Q: What is the target, and where does the nanobody binder sit on it?

Target sequence: MNLKDLQYFYDLCQLQSYTEVAKLHKVSQPSISYAIKRLEESFNCKLIHHDPSHRSFKLTPQGQILLKHTEKILSEVISTRKEINRSLAQYSTVGFPPIIIQYLFAALNEKDKFDFLKRYALSVVAP

Starting binder: DVQLQASGGGSVQAGGSLRLSCVASQNTSGFNLLGWYRQVPGSQRERVALIYNEVPFYAGSVEGRFTISRDNAKNSIYLQMNNLKPEDSAVYYCRAGNFRSYWGQGTQVTVSS

A model of the two together, with the target as the first chain:
């Protein structure tokens, strides 16, 4: 089980179409199907109903359990990234700039100093 | 917790148009899921239109007639509904979020023949 397979499963639950998920990620439809198969093997159960006469998308009860926890797992991944990025921004914006940045900042006029700070802070906090 | 306020529903003759609006209580520019769903009493809520990771998706029954859009400056999502049919009559709900979804209270659309 890996985070990419969980992401494909989550997107499939939202879009309810293997073709649309594949299009979204610019991958082949079999790539999405293999991700679901790997998850089903990992949990030793069916997560999505495989009724060939049924056109609508349906989760199994186990699939609904996985969806609930997948939301939490993926949310935690995003929160972790945000926290790490904020930690790095504190280093860059709190006032121990590298000596090179200090020299570059001292060489700027007042308008350029303001623009430099805005760009530097944005580039450090952006993912 | 994000609050969503849906509006713009009403009664219209078949062939007419309506525009639904949904205003969020906070900035939605970081949300990867913005959408409209509808429900007829006794049925499950169904997807109508969805912006997911900046890509729009439509139910087949509304493709070519409905257009979803967003306005990040107003924290709003819209559903332009053209060439309305009686089968489009339902309560329309907006949805927004990243992984946890928030839902609006719904707005009634009634299309008479």
């Amino acid at each position: 089980m890996n985070l990419k397979d969980l992401q494909y499963f989550y997107d499939l639950c939202q879009l309810q179409s293997y073709t649309e998920v594949a299009k979204l990620h610019k991958v082949s439809q079999p790539s999405i199907s293999y991700a679901i198969k790997r998850l089903e093997e990992s949990f030793n159960c069916k997560l999505i109903h495989h009724d060939p006469s049924h056109r609508s998308f349906k989760l199994t009860p186990q699939g609904q359990i996985l969806l609930k926890h997948t939301e939490k797992i993926l949310s935690e991944v995003i929160s972790t990234r945000k926290e790490i990025n904020r930690s790095l921004a504190q280093y860059s914006t709190v006032g121990f700039p590298p000596i090179i940045i200090q020299y570059l900042f001292a060489a700027l006029n007042e308008k350029d100093k303001f623009d430099f700070l805005k760009r530097y802070a944005l580039s450090v906090v952006a993912p | 917790d994000v609050q969503l306020q849906a509006s713009g529903g009403g009664s219209v003759q078949a062939g007419g148009s309506l525009r639904l609006s949904c205003v969020a209580s906070q900035n939605t520019s970081g949300f990867n899921l913005l959408g409209w769903y509808r429900q007829v009493p006794g049925s499950q809520r169904e997807r109508v239109a969805l912006i997911y990771n900046e890509v729009p998706f439509y139910a087949g029954s509304v493709e070519g007639r409905f257009t979803i859009s967003r306005d990040n400056a107003k924290n709003s999502i819209y559903l332009q509904m053209n060439n309305l049919k009686p089968e489009d009559s339902a309560v329309y709900y907006c949805r927004a979020g990243n992984f946890r979804s928030y839902w609006g209270q719904g707005t009634q659309v009634t299309v008479s023949s």

A: It is the Streptococcus malolactic regulator. The site is helical: binder Y52 and F57 cover target D11, Q14, L15, E20 and L24, while binder F99 lies against target Y10, E71, L74, S75 and I78. All structures and binding outcomes here are computed, not measured. Numbering is sequential along each chain, with no antibody scheme.

Q: One binder mutant has Y to K at position 52 in CDR2 and R to H at 95 in CDR3. The tyrosine hydrogen-bonds to target D11 and touches Q14, L15 and L24; the arginine bonds to Q14. Does it bind more poorly than the start, our incumbent?

A: Yes, predicted binding is poorer. No reliable pose emerges, so contacts cannot explain why.

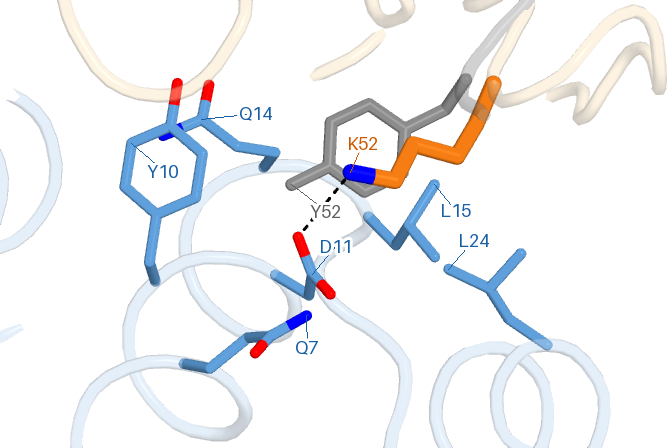
Y to K at 52 near target D11, Q14 and L15, with the old side chain gray, the new orange and the target's residues blue. Only one of the repeated predictions is pictured each time, with dashes for its possible hydrogen bonds; only those that persist from model to model count as bonds in the text.

Q: Rate L to H at 50 with F to N at 57, both in CDR2: helps, hurts or neutral? The leucine grazes target Q14 and L15; the phenylalanine rests on L15 and E20.

A: Neutral in the prediction, so the incumbent stays. N57 only brushes target L15, and binder R47 loses its salt bridge to target E20. New contacts may compensate, including H50 against target Q14 and a salt bridge from binder R95 to target E71.

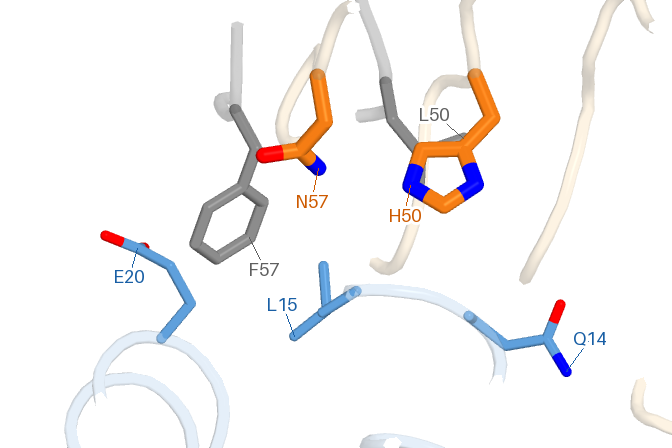
L to H at 50 and F to N at 57, near target Q14, L15 and E20.

Q: Does Y to P at 52 with F to L at 57, replacing both rings over target L15, sacrifice binding strength?

A: Yes, modelled strength falls, and the pose is uncertain. Proline may distort the loop, but this mutant separates neither effect.

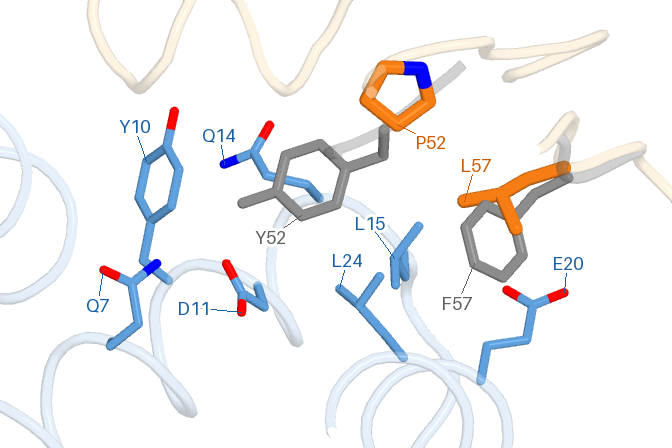
Y to P at 52 and F to L at 57, overlaid on the earlier pose near target D11, L15 and E20.

Q: With F to Y at 99, the CDR3 ring against target Y10, L74 and I78, does binding match, exceed or fall short of the incumbent's?

A: It is predicted to exceed it, and this mutant becomes the incumbent. The ring keeps those neighbours and gains a hydrogen bond to target Q7, so the added hydroxyl probably explains the gain.

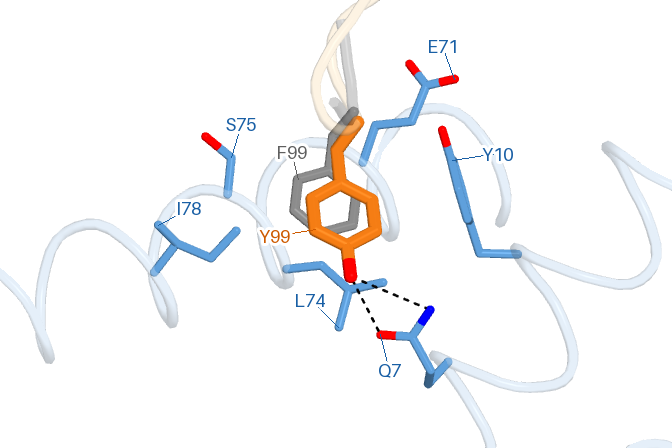
F to Y at 99, near target Q7, Y10, L74 and I78.

Q: True or false: L to F at 33, a CDR1 residue resting on target Q14, weakens binding.

A: True, as computed. Phenylalanine loses that contact and merely skims target Y10, perhaps because the larger ring fits poorly.

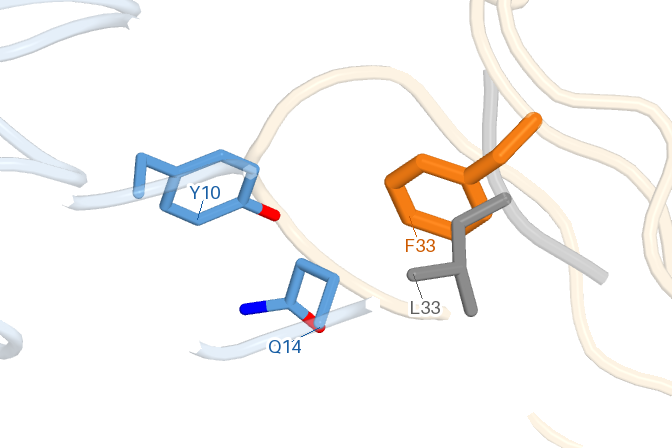
L to F at 33, near target Y10 and Q14.

Q: Take F to G at 57, Y to R at 58 and N to D at 98. F57 touches target L15 and E20, Y58 has no lasting contact, and N98 in CDR3 grazes target I78. Is binding poorer?

A: Yes, it is expected to be. Neither G57 nor R58 holds a contact, and D98 only brushes target Y10 and I78. Losing the ring at 57 is a plausible cause, though not isolated here.

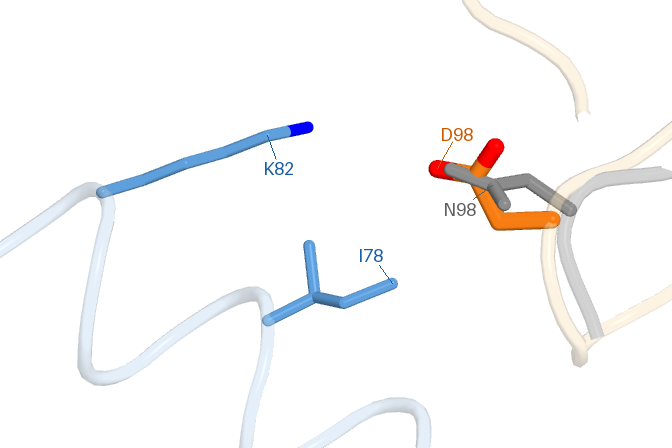
N to D at 98, near target I78 and K82.

Q: How would you rate Y to M at 52, F to H at 57 and Y to I at 99? The first two rings share target L15; the third bonds to Q7.

A: The combination hurts predicted binding. H57 gains a hydrogen bond to target E20, and M52 and I99 still pack, but their bonds to target D11 and Q7 disappear. The losses may together outweigh the gain.

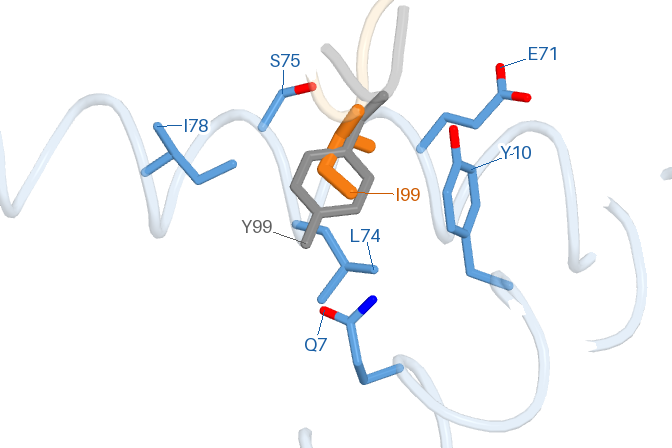
Y to I at 99, near target Q7, Y10, L74 and I78.

Q: Does F to L at 57 alone, over target L15 and E20, sacrifice strength?

A: Yes, computed strength drops. Leucine keeps target L15 but loses E20, suggesting that hydrophobicity without the ring's reach is insufficient.

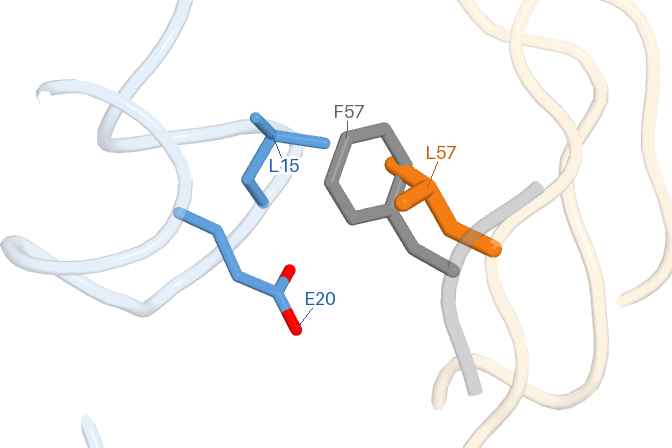
F to L at 57, near target L15 and E20.

Q: How does Y to L at 52 with V to Q at 55 compare with the incumbent? The tyrosine bonds to target D11 and touches Y10, L15 and L24; the CDR2 valine grazes L24.

A: It exceeds it in predicted binding, and both mutations are kept. L52 packs against target D11, L15 and L24 without the hydrogen bond, while binder Q55 and F57 both settle against L24. Closer packing around that leucine may be the benefit, but neither mutation earns sole credit.

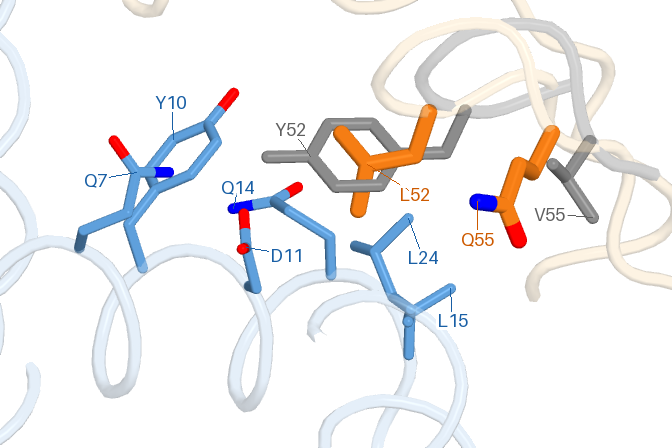
Y to L at 52 and V to Q at 55, near target D11, L15 and L24.

Q: True or false: N to R at 32 with L to Y at 52 weakens binding. The CDR1 asparagine brushes target Y10; the leucine covers D11, L15 and L24.

A: True, in the model. R32 forms a salt bridge and Y52 a hydrogen bond with target D11, yet binder Q55 and F57 leave target L24, and binder L50 leaves target Q14. The polar gains apparently fail to repay the lost packing.

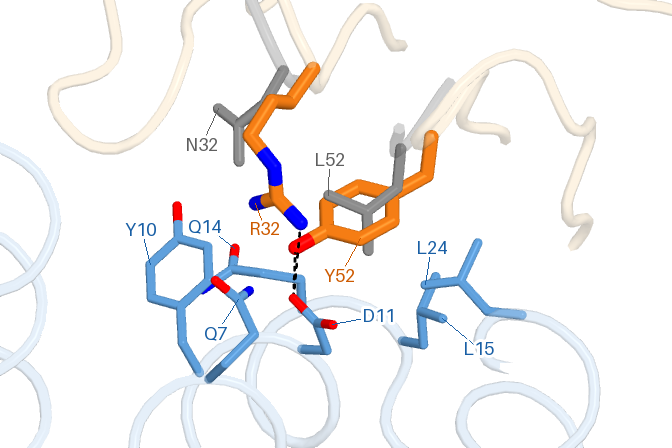
N to R at 32 and L to Y at 52, near target Y10, D11 and L24.

Q: Is binding poorer with N to S at 53 and Q to R at 55? The CDR2 asparagine skims target Q7, D11 and L24; the glutamine lies on L24.

A: No, predicted binding is comparable, and the incumbent stays. S53 grazes target L24 and R55 packs against it, so arginine's long stem seems an adequate substitute.

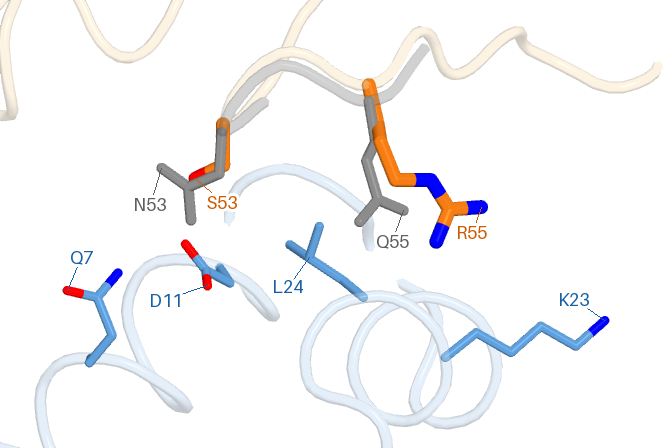
N to S at 53 and Q to R at 55, near target D11, K23 and L24.

Q: Rate N to L at 32, Q to K at 55 and N to A at 98. The glutamine rests on target L24; the asparagines lightly touch Y10, S75 and I78 between them.

A: Together they hurt computed binding. L32 packs against target Y10, E71, L74 and I78, K55 adds target H25, and A98 meets target Y10 and E71. However, the pose shifts, losing the salt bridge to target E20 and packing on Q14, which may cost more.

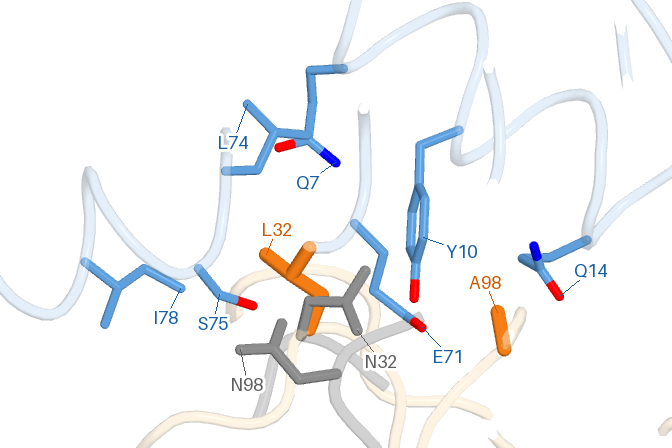
N to L at 32 and N to A at 98 near target Y10, E71 and I78, with the old binder overlaid on the new pose.

Q: Does L to W at 52, amid target D11, L15 and L24, sacrifice strength?

A: Yes, the predicted loss is large. Tryptophan hydrogen-bonds to target D11 and reaches Y10, but gives up L15. It is probably too bulky to sit as leucine does.

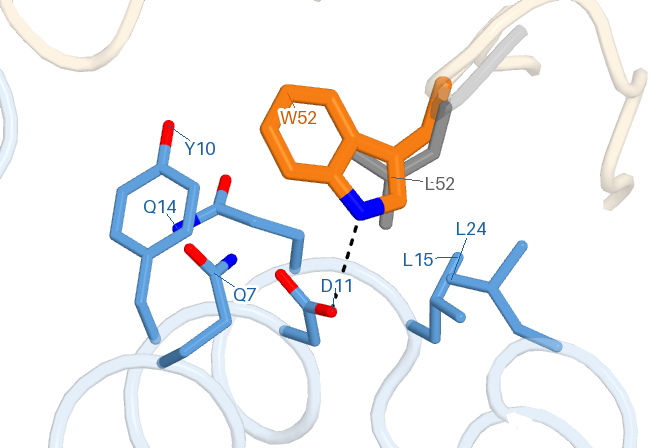
L to W at 52, near target Y10, D11, L15 and L24.

Q: F57 now covers target L15, E20 and L24. Does F to D there retain, exceed or fall short of the incumbent's binding?

A: It falls short, as modelled. Aspartate packs only against target L15 and puts negative charge beside E20, whose salt bridge with binder R47 breaks. Repulsion likely compounds the lost packing.

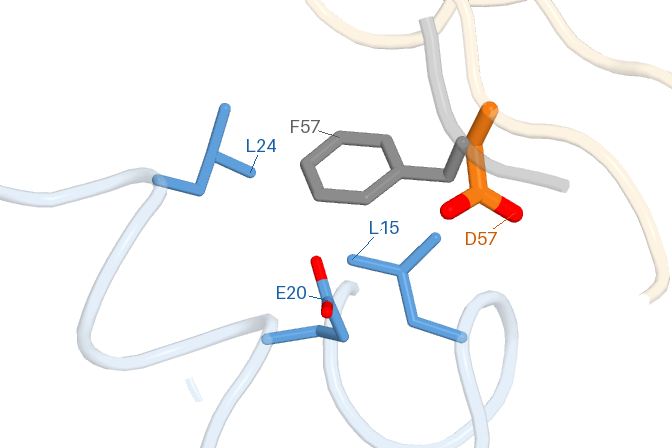
F to D at 57, near target L15, E20 and L24.

Q: True or false: L to F at 52, F to L at 57 and Y to N at 99 weaken binding. The first two residues share target L15 and L24; the tyrosine spans Q7, Y10, L74 and I78.

A: True, and by a wide predicted margin. Three central side chains change at once, and there is no dependable pose to explain the loss.

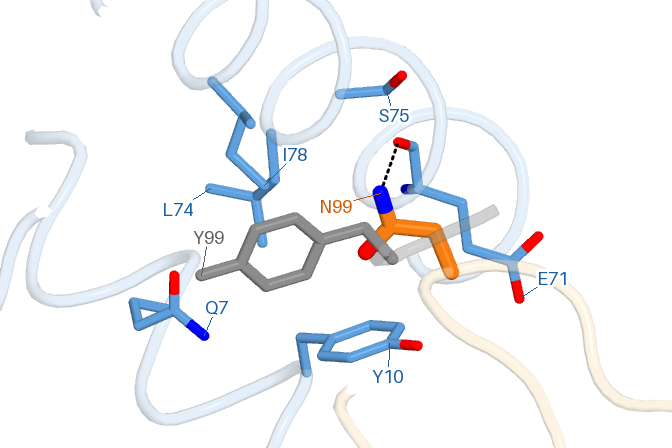
Y to N at 99, near target Q7, Y10, L74 and I78.

Q: Is binding poorer with Q to M at 55 and F to I at 57? Both residues touch target L24, and the ring also covers L15 and E20.

A: Yes, far poorer in the prediction. M55 keeps target L24, but I57 holds only L15, and binder L50 loses target Q14. The missing ring is the likelier cause, although methionine may contribute.

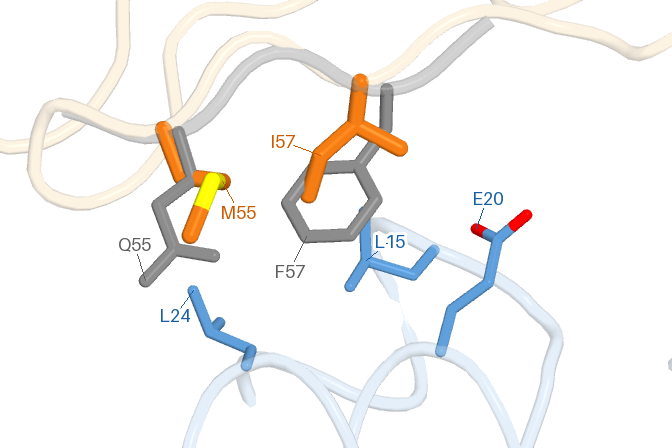
Q to M at 55 and F to I at 57, near target L15, E20 and L24.

Q: Rate N to S at 53, N to A at 98 and R to V at 100. All make glancing contacts: N53 with target Q7, D11 and L24, N98 with S75 and I78, and R100 in CDR3 with E71.

A: The combination helps predicted binding and becomes the incumbent. S53 and A98 remain peripheral, while V100 packs against target E71 and K72, and binder L52 gains target Q14. Valine may suit the carbon stems of those charged residues, but its effect is not isolated.

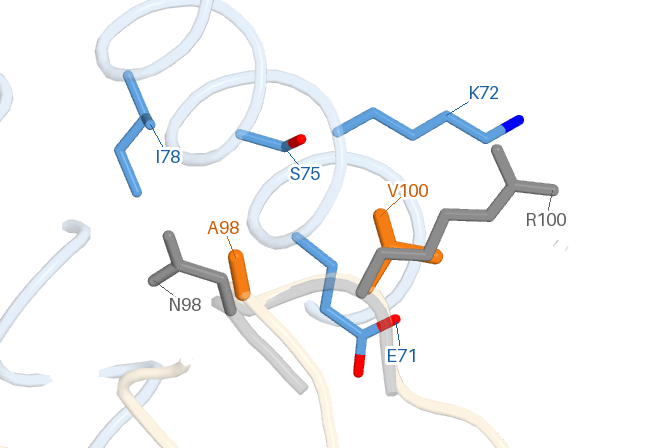
R to V at 100 and N to A at 98, near target E71, K72, S75 and I78.

Q: Which design is best overall?

A: That incumbent, predicted to bind far better than the start, with a confidently modelled interface. It carries L52, S53, Q55, A98, Y99 and V100.

Final binder: DVQLQASGGGSVQAGGSLRLSCVASQNTSGFNLLGWYRQVPGSQRERVALILSEQPFYAGSVEGRFTISRDNAKNSIYLQMNNLKPEDSAVYYCRAGAYVSYWGQGTQVTVSS

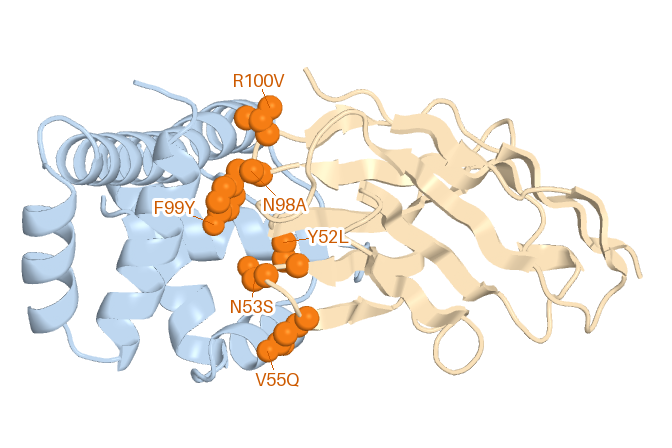
The final complex, with the target pale blue, the binder pale orange and side chains differing from the start as orange spheres.

Q: What does this target want from a binder?

A: The predictions favor two aromatic anchors: tyrosine at 99, covering target Y10, L74 and I78 while bonding to Q7, and phenylalanine at 57, spanning target L15, E20 and L24. They favor compact leucine at 52 paired with glutamine at 55, and valine at 100 alongside small residues at 53 and 98. Binder L33, L50 and R95 support these at target Q14, and framework R47 pairs with target E20.

They disfavor bulky rings such as phenylalanine at 33 or tryptophan at 52, negative charge beside target E20, and polar bonds gained at the expense of packing. Replacing F57 comes with weaker predicted binding in every mutant except the one pairing asparagine there with histidine at 50.